Antibody Fv designs against an Acidobacteriota cytochrome oxidase subunit II copper A binding domain-containing protein

Target (residues unprefixed): MRTMCLPRLTLRTTVLFAALLWPIRLDFSAQAAASQPSKIKVDILAERFRFTPDQIRVRRGATVEFHLESDDTDHGFRIVGTDVDRIIPKRGRGAIDVAFTPEHAGRYTFECSKLCGAGHEFMHGELIVEE

Starting Fv (heavy chain H:, light chain L:, each numbered sequentially): VH: QVQLVQSGGGVVQPRRSLRLSCAASGFRVSRFYMHWVRQAPGKGLEWVAVINNNGGNKYYADSVKGRFTVSRDNSKNTLYLQMNSLRAEDTSVYYCARDLRVVEFDNHYTHYFDTWGQGTLVTVSS VL: QPVLTQPPSASGSPGQRVTISCSGSSSNIGALFVNWYQQLPGTAPKLLIYSDNRRASGVPDRFSGSKSGTSASLAISGLQSEDEAVYYCAASDSSLINSVVFGGGTKLTVL

Co-folded model of the target and the binder:
Amino acid sequence: MRTMCLPRLTLRTTVLFAALLWPIRLDFSAQAAASQPSKIKVDILAERFRFTPDQIRVRRGATVEFHLESDDTDHGFRIVGTDVDRIIPKRGRGAIDVAFTPEHAGRYTFECSKLCGAGHEFMHGELIVEE
Amino acid sequence: QVQLVQSGGGVVQPRRSLRLSCAASGFRVSRFYMHWVRQAPGKGLEWVAVINNNGGNKYYADSVKGRFTVSRDNSKNTLYLQMNSLRAEDTSVYYCARDLRVVEFDNHYTHYFDTWGQGTLVTVSS
Amino acid sequence: QPVLTQPPSASGSPGQRVTISCSGSSSNIGALFVNWYQQLPGTAPKLLIYSDNRRASGVPDRFSGSKSGTSASLAISGLQSEDEAVYYCAASDSSLINSVVFGGGTKLTVL
């Protein structure tokens, strides 16, 4: 009788529609968020033998605009595993600006890449990139 | 190397004023956010005030807003807390502290204090 | 006004492990980093842990921090008599601007 076809069709059709709608909705939400990438300005002070701040948390795809300045000697600023490697001029010789947009989530080490004294190798920090 | 040395405490009557000083060495106060934190006798820590690195922005706990003013003198490398209209509940050890800040998402900061002054007792009593 | 809740006291014997909890909300511990301070009797507070789990310079590796959801935890292994102090958690809060919220403190007694 027609009643037997209706329950089986309704049940199986409902399951199929629910599964199809869920993935499509999530994809649209993600694409809308990506149309307005975030920017974050970070002032970093370099001095023997630290960066301040030395911990920075951002989302993947955010553009980090580093403003780098030294309070003593020349220092380096290198983000390990990237093309970022710059010299921070000594106190009184100005600041530099560096932009970086991390493509992958994870922890990036940034470090002094110019020898600055006995504690040079301890001069590092983390850029923590979250999904 | 990095040090904060405080002065200016004492015993004072209610509704009077007192100015605390916090002299820094080994770093420039103009490069850091600087805070005041207090601790009533036998009690926990209470955040009081902050001045940002360029001195343009100052923020206060509700308990002191309108009565206390944080300031600094960059030529003396010294942080100040001006305390007006003092009350008995302002009786505390007052600490200055240097903030190394952690940058978080969307212009938020988490503040953490790597260096503290030795503390200055302020007693407000009749 | 945001509140961070700690047990008022904790205790342990030398060599043991002690855990101190700090409970907050989604606007502080749940969203932002937690820091920990040690205050020895008669002294200023000292930074132990920042950014949830990073030890400050000179802090022994027997001190560790962790976080789950809206709760943070300070663990002290290999407990020593010199660890007898008051321990404070602290965090910023997204509802406040540039302020800091301290927990009430936990007095640790070494038996």

All structures and binding outcomes here are predictions from modelling, not measurements.

Mutant 1. Following H:Glu104Trp and H:Tyr112Thr, both in CDR-H3, predicted binding was greatly reduced. H:Glu104 had formed a salt bridge with Arg57, while H:Tyr112 had only grazed Asp54. The mutant could not be placed reliably on the target, so its contacts were unknown, though tryptophan cannot supply glutamate's charge. The starting design remained the running best.

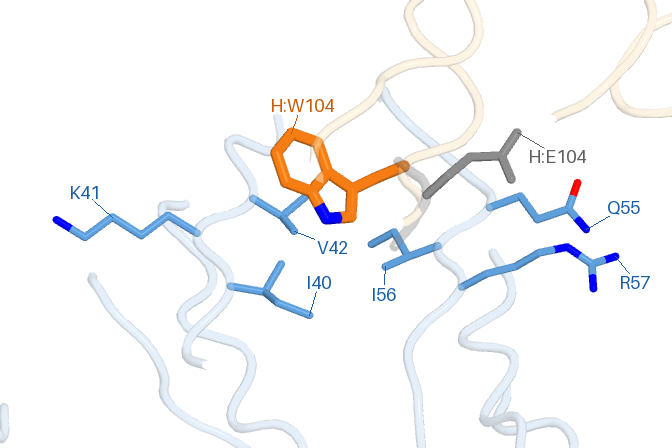
H:Glu104Trp near Val42, Gln55, Ile56 and Arg57, with the old side chain gray, the new one orange and target residues blue. Here and below, any dashes link polar atoms that lie close in one sampled model; the discussion ignores those that don't recur across predictions.

Mutant 2. H:Arg101Tyr with H:Val102Ile, in CDR-H3, appeared to improve modelled binding greatly. H:Tyr101 packed against Pro53, which arginine had hardly reached, and aromatic rings generally suit proline. H:Ile102 lay against Gln55 as valine had. The gain came although H:Leu100 lost Thr52 and L:Tyr50 lost Asp54. This became the running best.

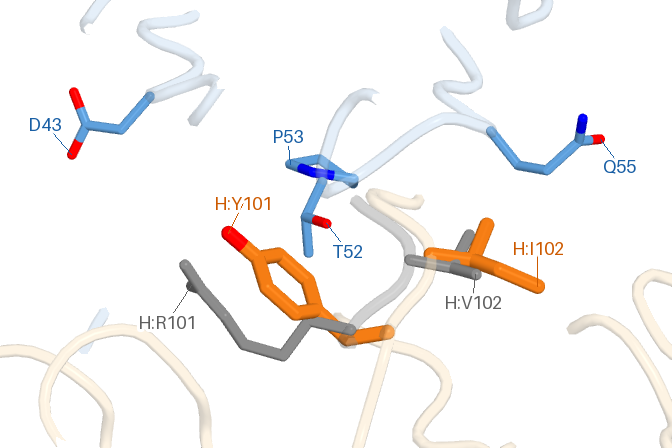
H:Arg101Tyr and H:Val102Ile with Thr52, Pro53 and Gln55.

Mutant 3. Within CDR-H3, the H:Ile102Val and H:Tyr109Ile changes decreased predicted affinity. Either residue at H:102 packed against Gln55, and neither at H:109 held a steady contact. H:Val103 left Pro53, but H:Phe105 gained backbone hydrogen bonding with Arg57 and L:Arg54 settled against Gln55. These contacts did not clearly explain the decline. Mutant 2 stayed the running best.

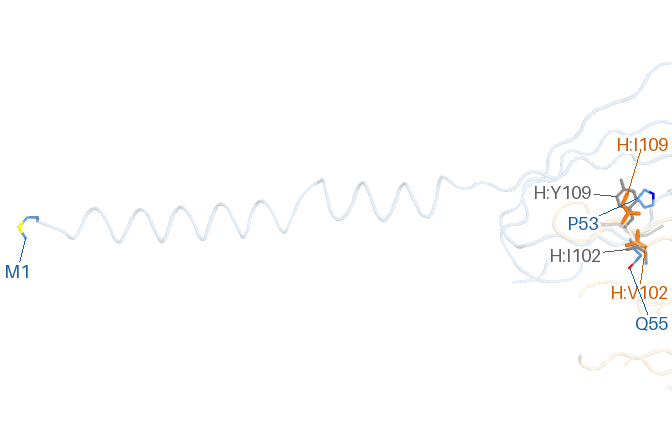
H:Ile102Val and H:Tyr109Ile, shown with Pro53 and Gln55.

Mutant 4. Following L:Tyr50Arg in the framework and L:Arg54Tyr in CDR-L2, predicted binding was enhanced. L:Tyr50 had merely rested on Gln55, whereas arginine hydrogen-bonded to it and formed a salt bridge with Asp54. L:Arg54 had paired with Glu126, but lay close to the like-charged Arg107. Tyrosine hydrogen-bonded to both and packed on Glu126, suggesting that a neutral polar ring suited this mixed-charge patch. Both mutations entered the running best.

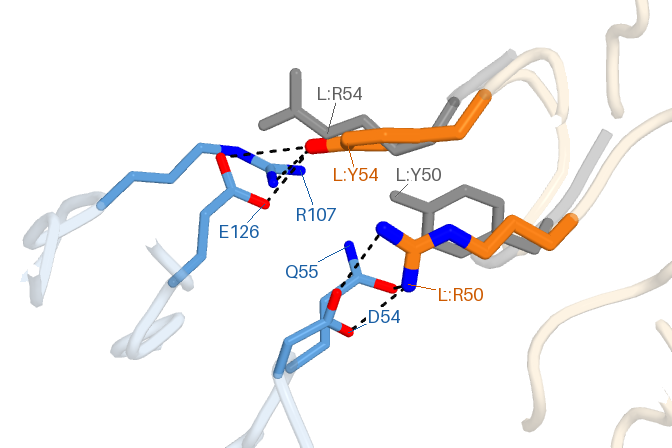
L:Tyr50Arg and L:Arg54Tyr with Asp54, Gln55, Arg107 and Glu126.

Mutant 5. H:Tyr112Ser with L:Ser51Gly, in CDR-L2, appeared to impair modelled binding severely. Glycine gave up the hydrogen bond from L:Ser51 to Gln55, and L:Arg50 lost its own. H:Ser112 lacked tyrosine's faint contact with the target's Arg50 and Asp54. Elsewhere, H:Arg28 stopped packing on Arg91 and L:Lys67 approached the like-charged Arg57. Weaker bonding around Gln55 may have outweighed new packing by L:Tyr54. Neither mutation was kept.

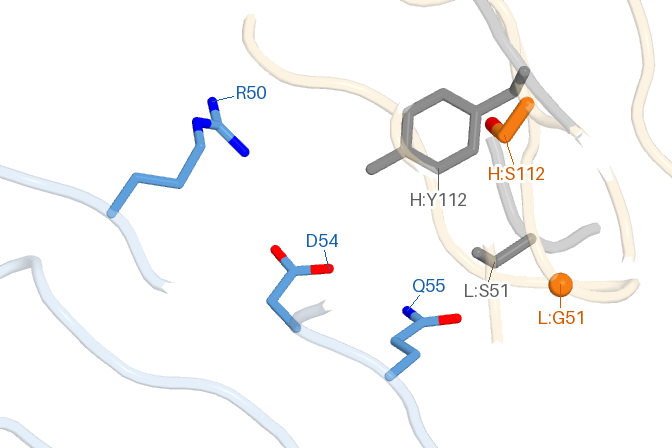
L:Ser51Gly and H:Tyr112Ser with the target's Arg50, Asp54 and Gln55.

Mutant 6. The H:Glu104Tyr and L:Tyr54Asp changes sharply decreased predicted affinity. H:Tyr104 packed against Arg57 in place of the salt bridge. L:Asp54 hydrogen-bonded to Gln55 but abandoned Arg107 and Glu126, perhaps being too short and repelled by the glutamate. Hydrogen bonds from L:Ala31 to Arg57 and L:Arg50 to Gln55 also disappeared, although H:Phe105 gained backbone bonding with Arg57. Mutant 4 remained the running best.

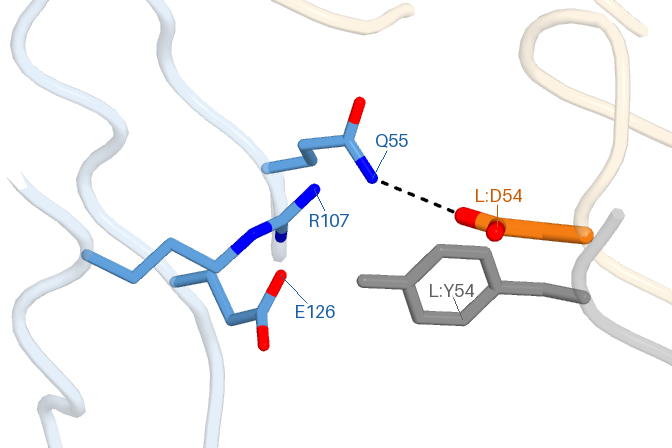
L:Tyr54Asp with Gln55, Arg107 and Glu126.

Mutant 7. Following H:Ile102Val and H:Asp114Glu in CDR-H3, predicted binding was enhanced. H:Asp114 had made no lasting contact, but glutamate, one methylene longer, formed a salt bridge with the target's Arg50. Valine kept the packing on Gln55, while H:Val103 lost Val42 and L:Ala31 lost its backbone hydrogen bond to Arg57. The salt bridge was a plausible source of the gain, though never tested alone. This became the running best, with valine restored at H:102.

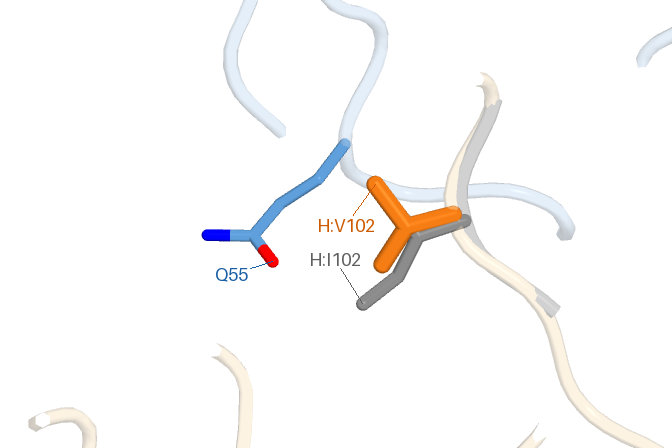
H:Ile102Val beside Gln55.

Mutant 8. L:Phe33Tyr, in CDR-L1, with L:Arg50Tyr appeared to impair modelled binding severely. L:Tyr33 still packed against Arg57 and added a hydrogen bond to it. L:Tyr50, however, only brushed Asp54 and Gln55, and the Fv shifted on the target. Losing arginine's salt bridge and hydrogen bond probably cost more than the new hydroxyl offered. Both mutations were dropped.

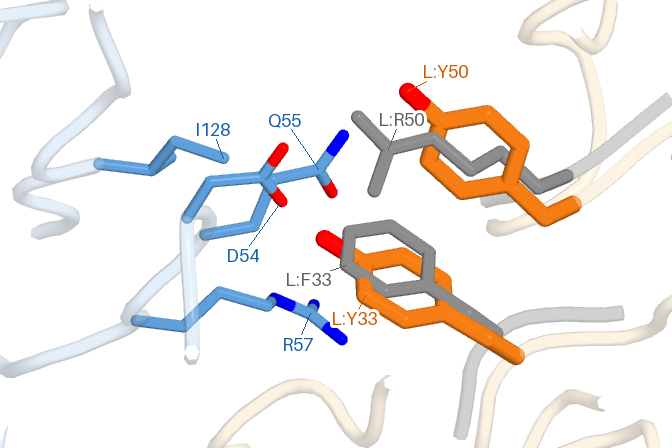
L:Phe33Tyr and L:Arg50Tyr with Asp54, Gln55, Arg57 and Ile128.

Mutant 9. The H:Phe105Asp and L:Tyr54Phe changes greatly decreased predicted affinity. H:Phe105, in CDR-H3, had covered Arg57, Val58, Arg59 and Glu130, a broad surface for a small, charged aspartate to replace. L:Phe54 lacked the hydroxyl for hydrogen bonding to Arg107 and Glu126. No dependable bound model emerged, so these explanations were only chemical inference. The running best was unchanged.

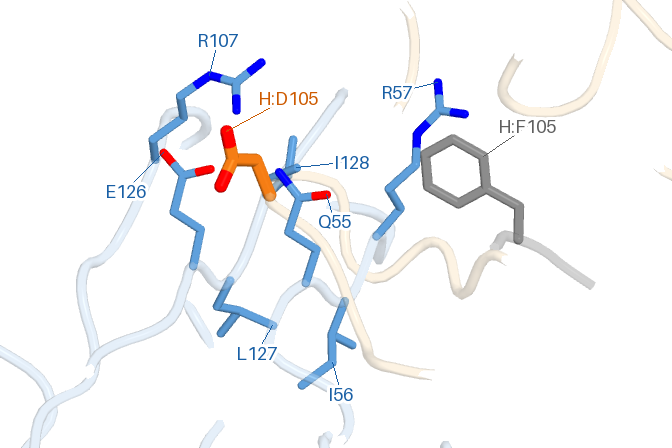
H:Phe105Asp, overlaid on the earlier design's pose, with Ile56, Arg57 and Ile128.

Mutant 10. Following H:Val103Leu and L:Tyr54Arg, predicted binding was greatly reduced. H:Val103, in CDR-H3, had packed against Pro53 and Ile56 while its backbone paired with the target strand at Gln55 and Arg57. Leucine is longer and less inclined to form strands, and arginine at L:54 may have restored the repulsion from Arg107. The mutant's placement was too uncertain to check either idea, and it was discarded.

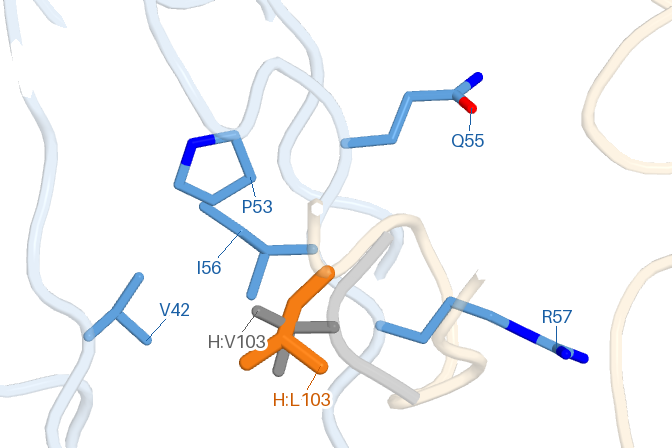
H:Val103Leu, overlaid on the earlier design's pose, with Val42, Pro53, Gln55, Ile56 and Arg57.

Mutant 11. H:Phe105Val with L:Phe33Leu appeared to impair modelled binding severely. Both phenylalanines had lain against Arg57. H:Val105 retained only Arg59, L:Leu33 had no stable contact, and the Fv moved, breaking the H:Glu104 salt bridge to Arg57. Smaller aliphatic groups seemed poor substitutes for rings around this arginine. Mutant 7 stayed the running best.

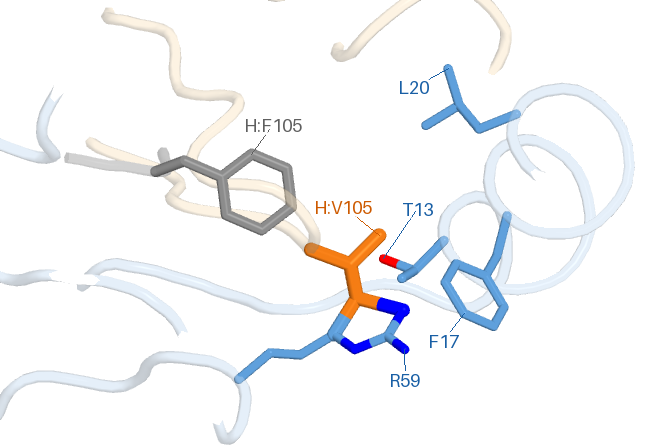
H:Phe105Val, with the old binder overlaid on the new pose, near Thr13, Phe17, Leu20 and Arg59.

Mutant 12. Within CDR-H1, the H:Arg28His and H:Arg31Tyr changes sharply decreased predicted affinity. H:Arg28 had formed a salt bridge with Asp71, and H:Arg31 with Glu69 and Asp71. Histidine hydrogen-bonded to Asp71 and packed on it and Arg91, while tyrosine lay against Leu45, Glu69 and Asp71. This acidic patch apparently needed positive charge more than packing, even though H:Arg28 sat near Arg91. Both arginines were retained.

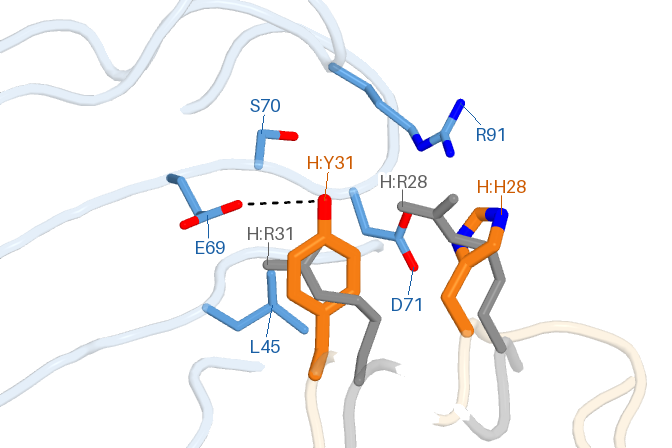
H:Arg28His and H:Arg31Tyr with Leu45, Glu69, Asp71 and Arg91.

Mutant 13. Following H:Phe32Thr, in CDR-H1, and L:Arg50Asn, predicted binding was greatly reduced. Threonine lost the ring's packing on Leu45 and Thr52. L:Asn50, shorter and neutral, lost the salt bridge to Asp54 and scarcely reached Gln55. New packing of H:Leu100 on the target's Arg50 and H:Val103 on Val42 evidently did not compensate. Neither mutation was carried forward.

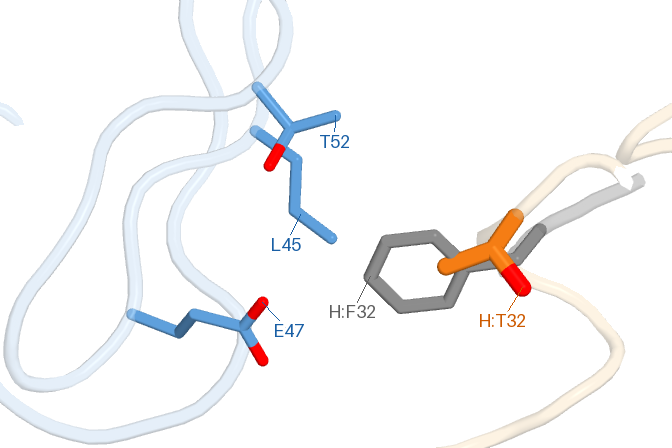
H:Phe32Thr with Leu45, Glu47 and Thr52.

Mutant 14. H:Arg31Ala with H:Tyr112Leu appeared to impair modelled binding severely. Alanine removed the salt bridges to Glu69 and Asp71 and only skimmed Leu45, where arginine had packed. H:Leu112 lost tyrosine's slight contact with Asp54. The Fv shifted, and H:Glu114 parted from the target's Arg50. As in mutant 12, losing the charge at H:31 probably contributed. The running best stood.

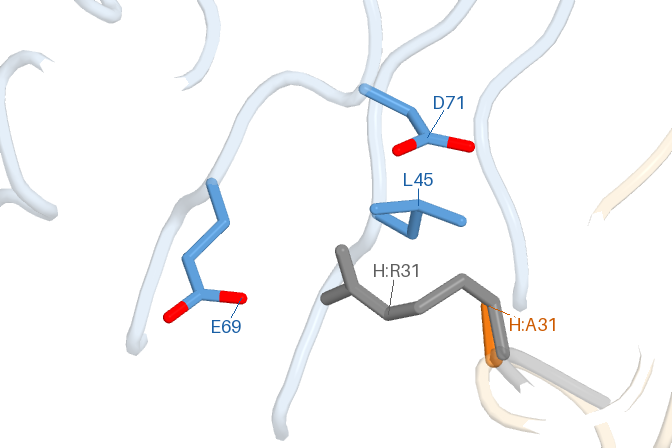
H:Arg31Ala with Leu45, Glu69 and Asp71.

Mutant 15. The H:Tyr101Ser and H:Tyr112Asn changes greatly decreased predicted affinity. Serine hardly met Pro53, consistent with a need for the ring there, and H:Asn112 made no steady contact. L:Arg50 lost its hydrogen bond to Gln55, although H:Val103 regained Val42. H:Tyr112 may have supported the loop's shape, since every mutant replacing it fared poorly, but each also carried another mutation. This mutant was not kept.

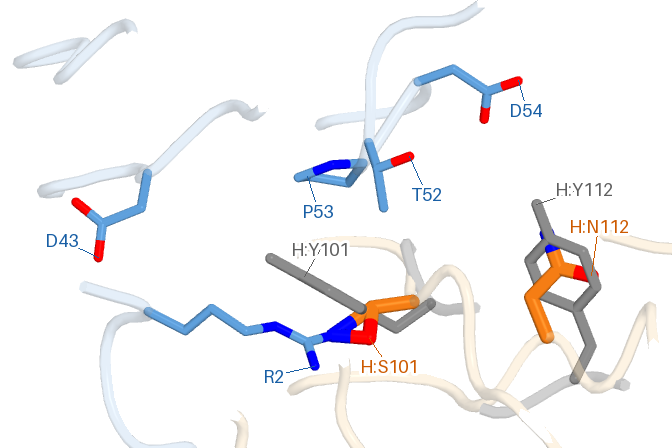
H:Tyr101Ser and H:Tyr112Asn with Thr52, Pro53 and Asp54.

The best design overall was mutant 7, which had a confidently modelled interface and was predicted to bind far better than the start. It carried H:Arg101Tyr, H:Asp114Glu, L:Tyr50Arg and L:Arg54Tyr.

Final sequence: VH: QVQLVQSGGGVVQPRRSLRLSCAASGFRVSRFYMHWVRQAPGKGLEWVAVINNNGGNKYYADSVKGRFTVSRDNSKNTLYLQMNSLRAEDTSVYYCARDLYVVEFDNHYTHYFETWGQGTLVTVSS VL: QPVLTQPPSASGSPGQRVTISCSGSSSNIGALFVNWYQQLPGTAPKLLIRSDNYRASGVPDRFSGSKSGTSASLAISGLQSEDEAVYYCAASDSSLINSVVFGGGTKLTVL

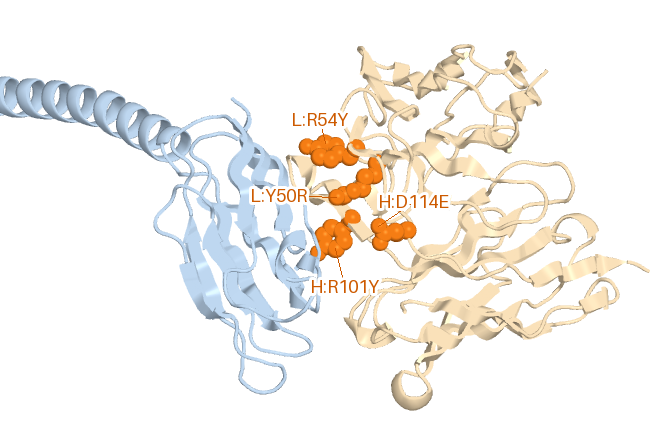
The whole final complex, with the target pale blue, the binder pale orange and side chains that differ from the start as orange spheres.

Because mutations came in pairs, the preferences at single positions were inferred. Along the target strand from Gln55 to Arg59, the predictions favored backbone pairing by a compact H:Val103, an acid at H:104 facing Arg57, and aromatic rings at H:105 and L:33. Beside it, they favored tyrosine at H:101 on Pro53, arginine at L:50 for Asp54 and Gln55, and serine at L:51 for Gln55. Valine or isoleucine could serve at H:102.

Further out, they favored arginines at H:28 and H:31 against the acidic Glu69 and Asp71, a ring at H:32 over Leu45 and Thr52, glutamate at H:114 to reach the target's Arg50, and tyrosine at L:54 between Arg107 and Glu126. They generally disfavored trading well-matched charges for neutral bulk, shrinking the contacting aromatics, placing a charge at L:54, and replacing H:Tyr112 despite its slight contact.